Substitutions in a minibinder against a Bacteroidota porin

The target, a porin from Bacteroidota or possibly one domain of it: MRYRLEMAFAAKRKVNGEASWWFGSYYNGTLNTYEVELNWNPFKILTFELEGIRNVGSLAAGNFDQTLIGGRVRLNVTPDLQLNSYVQYDTESKAIGVNSRLHYIFLPLGDIFIVYNHNTVQDLNESWQLNSSQLIIKARYTFRL

The starting minibinder, 63 residues long: QHRRRRYYLYAFAPSSPSSSSSSDDDFDTVEEAEENYRREVEEAKRNGGGGYYTLFFLFAIEQ

Computed backbone of the complex, before any changes:
Amino acid sequence: MRYRLEMAFAAKRKVNGEASWWFGSYYNGTLNTYEVELNWNPFKILTFELEGIRNVGSLAAGNFDQTLIGGRVRLNVTPDLQLNSYVQYDTESKAIGVNSRLHYIFLPLGDIFIVYNHNTVQDLNESWQLNSSQLIIKARYTFRL
Amino acid sequence: QHRRRRYYLYAFAPSSPSSSSSSDDDFDTVEEAEENYRREVEEAKRNGGGGYYTLFFLFAIEQ
């Protein structure tokens, strides 16, 4: 049986947030999940998002306490040019992840996406090591013969 | 064992001027991008006609 309590606020059209607590049984134990989200839109084209999720669990296999902290920047320069960047940190895995995305519509029937992922993890010596990185470019163009 | 994977995919397919692939632009990994790309190419082939053609291109590099 899982239950959720949530609270939300909006100070002005530019700032809003939400907090929630999810609790109850989970498999053979218990899980508490605490979520917080804060959004700030200083301009129509610009959005900042800050989020946090904490999972505290007690399972047959053991206990865990994990916190995920994330931040996002969205920039919609025009309807045809959009950038989105997201960074997160996971305290359990000691991992930092970055995802950045660009979408550009250069013609009514032509666009390009550029996506970059970068993931690092902290080893036992507290040194940050590259876990993976990816660069993806996707393009489409439609024409008539 | 560090393997760099590079992918170059391209396709040419008959298509429609109206975009039917807008809902499939959410991908974050190379595997998701390949799946998204192949799905779009197949969808264009099914919806083709009217003298329109689409070039599709996917480049990915992973480390």
């Amino acid at each position: 049986m899982r239950y959720r309590l949530e609270m939300a606020f909006a100070a002005k059209r530019k700032v809003n947030g939400e907090a929630s607590w999810w609790f109850g049984s989970y498999y053979n134990g218990t899980l508490n999940t605490y979520e917080v989200e804060l959004n700030w839109n200083p301009f129509k084209i610009l959005t900042f998002e800050l989020e946090g999720i904490r999972n505290v669990g007690s399972l047959a296999a053991g206990n865990f306490d994990q916190t995920l902290i994330g931040g996002r920047v969205r920039l919609n320069v025009t309807p045809d040019l959009q950038l989105n960047s997201y960074v997160q940190y996971d305290t359990e895995s000691k991992a930092i992840g970055v995802n950045s995305r660009l979408h550009y519509i250069f013609l009514p029937l032509g666009d390009i996406f550029i996506v970059y992922n970068h993931n690092t993890v902290q080893d036992l010596n507290e040194s940050w090591q590259l876990n993976s990185s990816q660069l993806i470019i996707k393009a489409r163009y439609t024409f008539r013969l | 064992q560090h393997r760099r994977r590079r992918y170059y995919l391209y396709a040419f397919a008959p298509s429609s001027p109206s975009s039917s692939s807008s809902s499939d632009d959410d991908f974050d990994t190379v595997e998701e991008a390949e799946e998204n790309y192949r799905r779009e190419v197949e969808e264009a082939k099914r919806n083709g006609g009217g003298g329109y053609y689409t070039l599709f291109f996917l480049f990915a590099i992973e480390q």

The site lay mostly on the target's strands. The binder's second strand ran alongside target residues 133 to 143, pairing backbone to backbone, while a loop and the first helix covered neighboring side chains, including the target's Arg101, Phe113, Ile136, Lys138 and Arg140. All structures and outcomes here were computed, and none was measured in a laboratory. Each trial was built on and compared with the best design so far, called the reference.

The first trial concerned Leu55Glu, which was predicted to hurt binding badly. Leu55, in the binder's second strand, had hydrogen-bonded through its backbone to the target's Tyr141 and packed against Phe143. The variant could not be placed reliably, perhaps because a charged carboxylate is a poor substitute for leucine beside an aromatic ring.

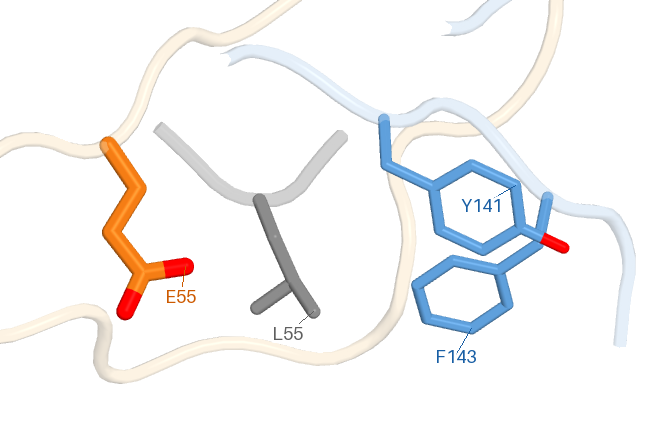
Leu55Glu laid onto the reference pose near Tyr141 and Phe143, with the old side chain gray, the new one orange and target residues blue. Here and below, any dashes link polar atoms that lie close in one sampled model; the text follows the consensus of the predictions, so the two can differ.

Modeled next was Phe59Tyr, and it appeared to leave binding about the same. Both rings lay against the target's Ile137, and the backbone pairing with that residue persisted. The added hydroxyl found no evident partner, and the reference stayed.

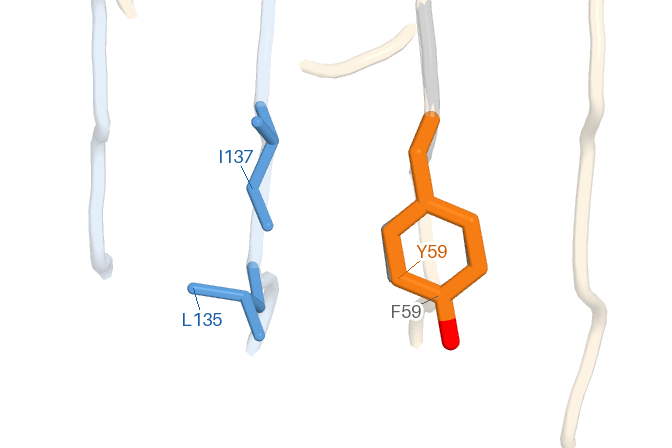
Phe59Tyr with the target's Leu135 and Ile137.

Together, Glu40Ile and Tyr53Phe pushed predicted binding sharply downward. Glu40, on the helix, had formed salt bridges with the target's Lys138 and Arg140, which isoleucine cannot do. Tyr53, in the second strand, had paired with the target's Phe143 and touched Leu145. No dependable complex emerged, and this trial alone could not apportion the blame.

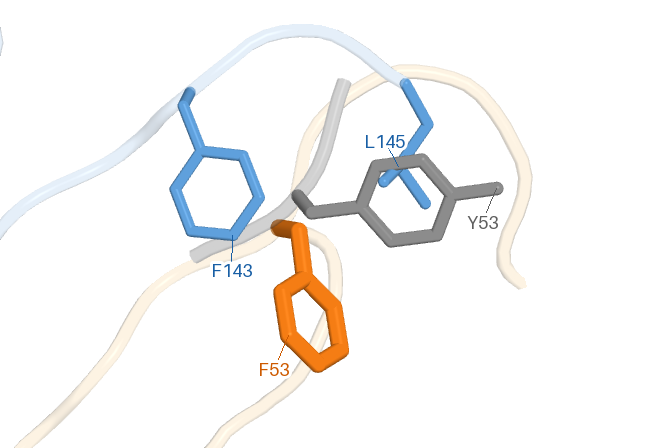
Tyr53Phe with the target's Phe143 and Leu145.

In the variant combining Phe12Gln, Glu40Arg and Leu55Ile, predicted recognition of the target was poorer than in the reference. Phe12, in the first strand, and Leu55 had both rested on the target's Phe143, and arginine put a positive charge where glutamate had met Lys138 and Arg140. Repulsion was plausible, but the pose was uncertain and the effects inseparable.

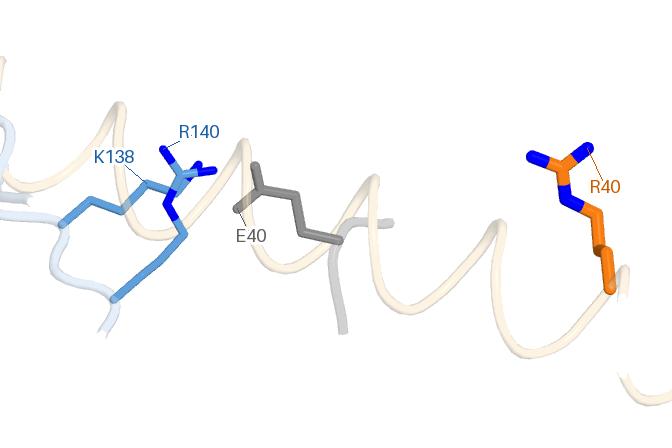
Glu40Arg laid onto the reference pose near the target's Lys138 and Arg140.

The Glu40Leu variant's predicted affinity decreased. Its position on the target was unresolved, but this substitution stood alone. Leucine cannot form salt bridges, which suggested that the target's Lys138 and Arg140 needed an acidic partner here.

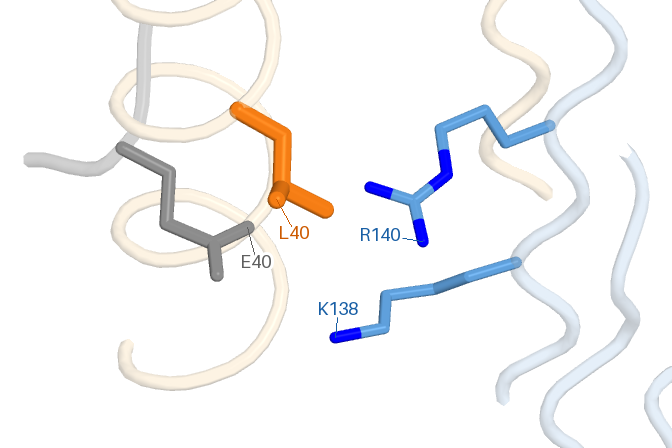
Glu40Leu with the target's Lys138 and Arg140.

The Thr54Leu variant was predicted to engage the target far less strongly than the reference did. Thr54, in the second strand, had both touched and hydrogen-bonded to the target's Thr142. Leucine is bulkier, lacks the hydroxyl and favors strands less, any of which might explain why no trustworthy pose was found.

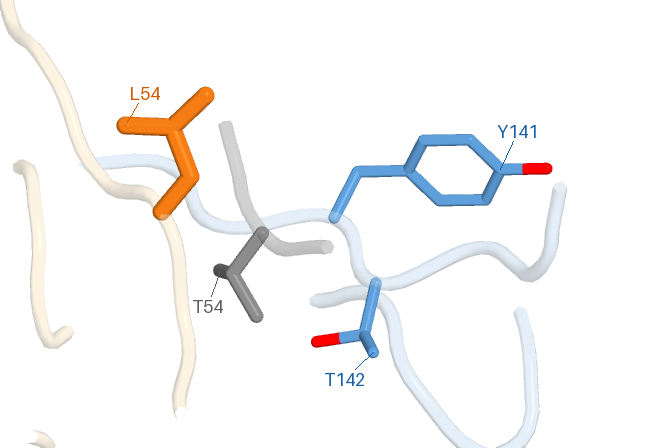
Thr54Leu laid onto the reference pose near the target's Tyr141 and Thr142.

The next trial combined Phe12Met, Gly51Phe and Phe57Val, and was predicted to hurt binding severely. Phe12 had contacted the target's Phe143, the loop residue Gly51 had paired with Leu145, and Phe57 had paired with and covered Ala139. Replacing glycine may have strained the loop, but with no reliable complex, no single cause could be identified.

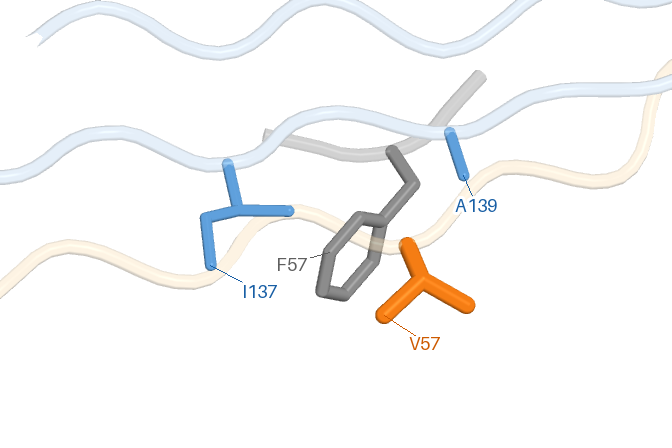
Phe57Val with the target's Ile137 and Ala139.

Asp28Glu appeared in the model to leave binding essentially unaffected. The longer loop residue kept its backbone hydrogen bond to the target's Asn117 but lost the hydrogen bond to Asn99 and the salt bridge with Arg101. The binder's Asp26 also lost its bridge to Arg101, and Gln63 a hydrogen bond to the target's Ser133. These contacts seemed dispensable, and the reference stayed.

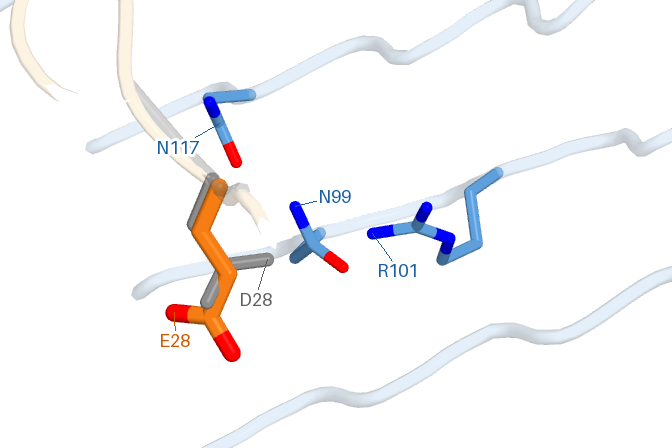
Asp28Glu with the target's Asn99, Arg101 and Asn117.

Asp28Asn and Asn36Ser together pushed predicted binding upward, and the variant became the reference. Asn28 kept only the backbone bond to the target's Asn117, while the smaller Ser36, on the helix, preserved the hydrogen bond to Lys138. Elsewhere, the binder's Glu62 gained a hydrogen bond to the target's Gln134, and Asp25 lost its salt bridge with Lys138. These shifts did not clearly explain the gain, and neither substitution could be credited alone.

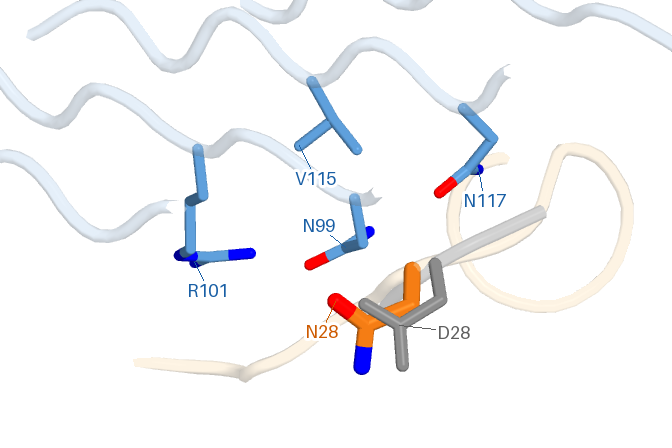
Asp28Asn with the target's Asn99, Arg101, Val115 and Asn117.

With Glu40Ile by itself, predicted recognition was far poorer than in the reference. The complex could not be modeled with confidence. As with leucine, the likely cause was removal of the negative charge facing the target's Lys138 and Arg140. This substitution might therefore have sufficed for the earlier loss alongside Tyr53Phe.

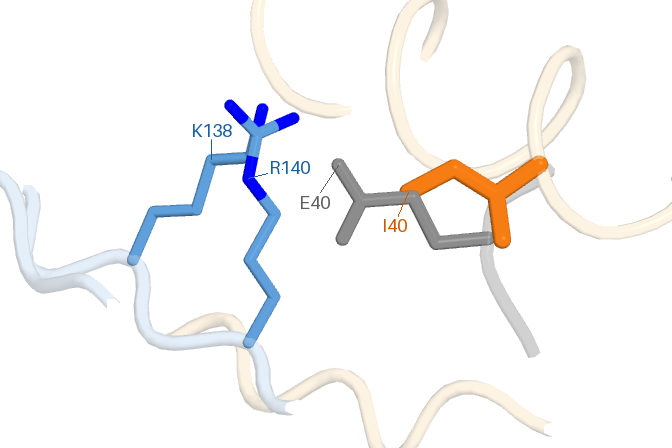
Glu40Ile with the target's Lys138 and Arg140.

The Thr29Ala variant's predicted affinity fell steeply. Thr29 had only grazed the target's Asn117, Gln134 and Ile136, so its contacts did not explain why the pose became uncertain. Threonine just ahead of a helix often caps it, and alanine may have removed such internal support.

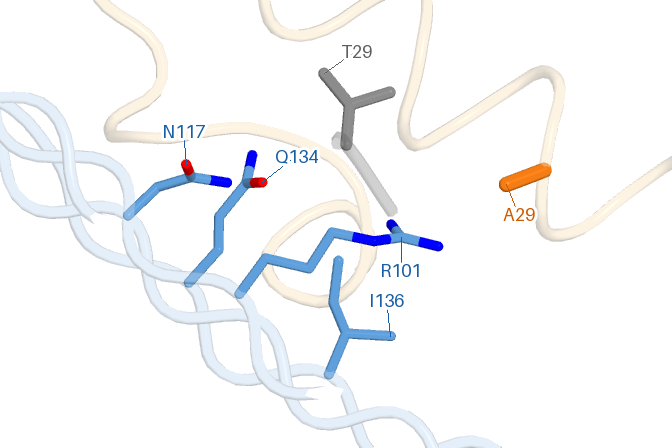
Thr29Ala laid onto the reference pose near the target's Arg101, Asn117, Gln134 and Ile136.

The Phe12Leu variant was predicted to engage the target more strongly than the reference did, and replaced it. Leucine sat against the target's Phe143 just as phenylalanine had. A smaller hydrophobic side chain may have fitted more comfortably, although the contacts showed no difference.

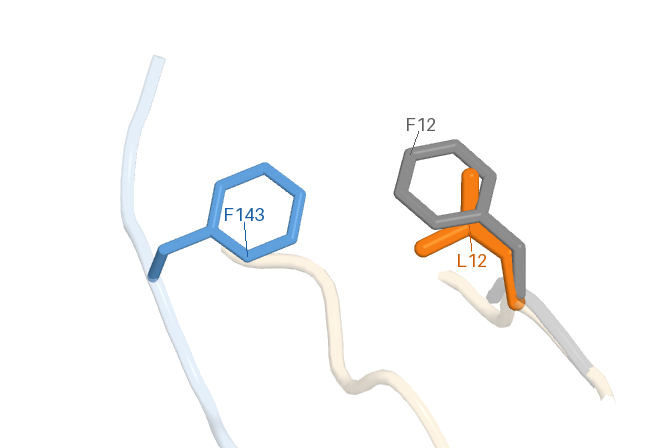
Phe12Leu with the target's Phe143.

Tyr10Phe, Glu34Leu and Glu40Asp came next, and together they were predicted to help binding. All were carried forward. Positions 10, in the first strand, and 34, on the helix, had no lasting target contact before or after. Asp40 retained the salt bridges with the target's Lys138 and Arg140, though it no longer packed against Arg140, and the binder's Ile61 picked up packing against the target's Leu135. The source of the gain was not isolated, but the shorter acid was evidently tolerated.

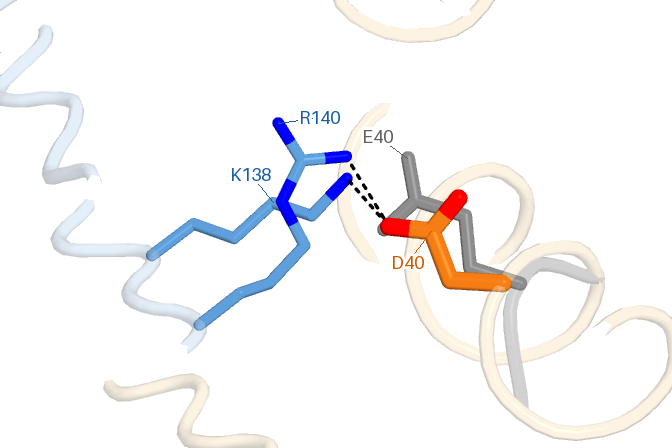
Glu40Asp with the target's Lys138 and Arg140.

When Ile61Ala was modeled, binding appeared little changed, and it was not kept. Alanine preserved the strand pairing with the target's Leu135 but gave up the side-chain packing. The binder's Phe59 now reached Leu135, possibly compensating, while Gly50 lost a backbone hydrogen bond to the target's Arg144.

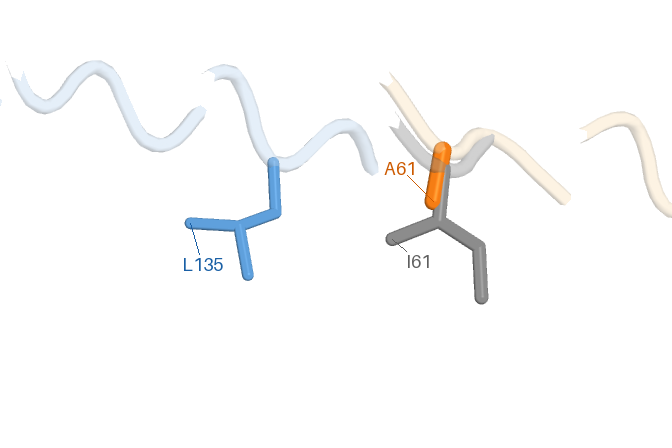
Ile61Ala with the target's Leu135.

Phe56Gly drove predicted binding far downward. The ring, in the second strand, had lain against the target's Arg140, whereas glycine scarcely reached Ala139 or Arg140. The binder's Thr54 also stopped packing against the target's Thr142. Glycine probably both removed a contact surface and loosened the pairing strand.

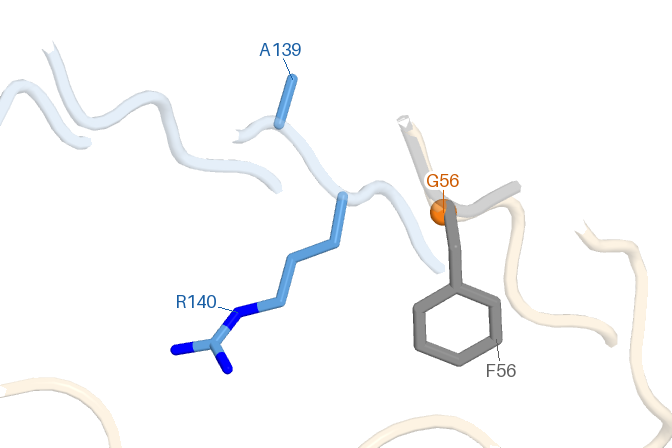
Phe56Gly with the target's Ala139 and Arg140.

In the variant with Thr29Ser and Phe57Asn, predicted recognition was much poorer than in the reference. Serine kept a hydroxyl at the lightly contacting loop position but dropped the methyl group, and asparagine put a polar amide where a ring had covered the target's Ala139. No convincing pose resulted, and either substitution could have been responsible.

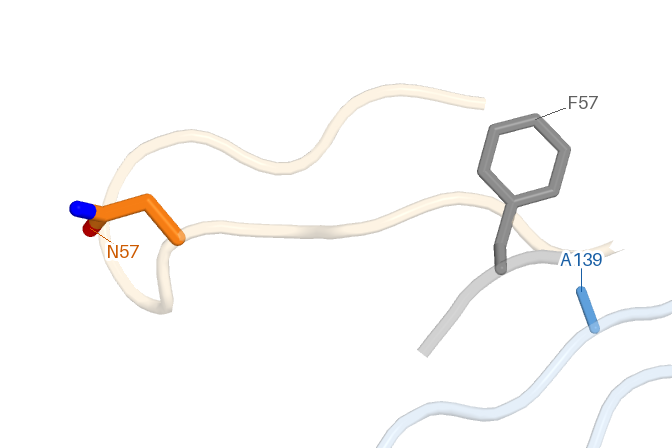
Phe57Asn laid onto the reference pose near the target's Ala139.

The Phe57Leu variant's predicted affinity was roughly maintained. Leucine reproduced both the backbone pairing and the packing with the target's Ala139, suggesting that an aromatic ring was not required. The reference stayed.

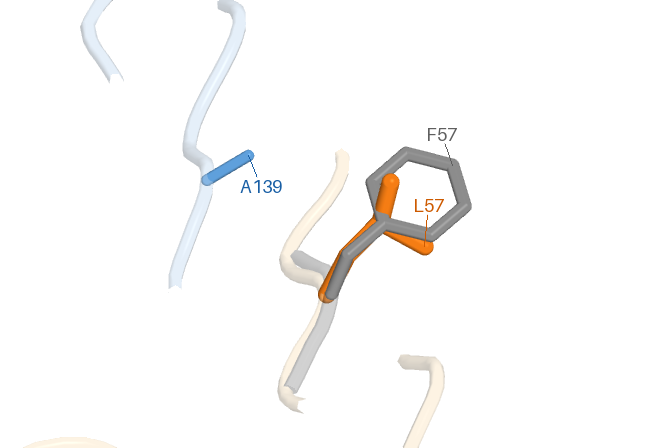
Phe57Leu with the target's Ala139.

The Asp26Asn variant was predicted to engage the target about as strongly as the reference did, and was not kept. By then this loop residue only brushed the target's Arg101, as did asparagine, so removing the charge apparently cost little.

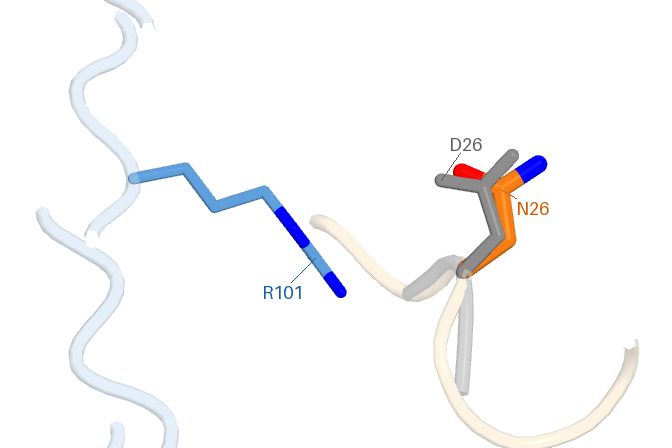
Asp26Asn with the target's Arg101.

The best design carried Tyr10Phe, Phe12Leu, Asp28Asn, Glu34Leu, Asn36Ser and Glu40Asp. It was predicted to bind far better than the start, with a confidently modeled interface.

Its sequence: QHRRRRYYLFALAPSSPSSSSSSDDDFNTVEEALESYRRDVEEAKRNGGGGYYTLFFLFAIEQ

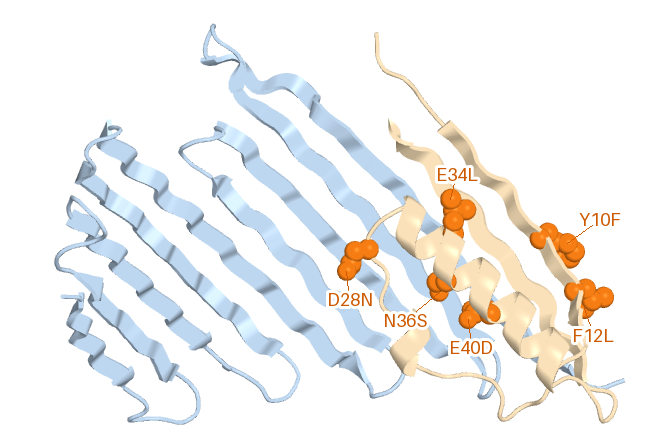
The final complex, with the target pale blue, the binder pale orange and side chains that differ from the start as orange spheres.

For this target, the predictions favored a binder strand paired along Ser133 to Phe143, with Leu55 against the target's Phe143, Thr54 hydrogen-bonded to Thr142 and Phe56 against Arg140. They also favored an acid at binder position 40 facing the target's Lys138 and Arg140, leucine over phenylalanine at 12, and threonine over alanine at 29. The binder's Phe27, Val30 and Ala33 covered the target's Ile136, and Asp25 reached its basic residues, but these positions were never varied.

There was room for leucine at binder position 57, tyrosine at 59, alanine at 61 and neutral amides at 26 and 28. The predictions argued against hydrophobic replacements for the acid at 40, glutamate at 55, leucine at 54 and glycine at 56. They favored keeping that acid and the middle of the pairing strand intact, and making conservative changes around them.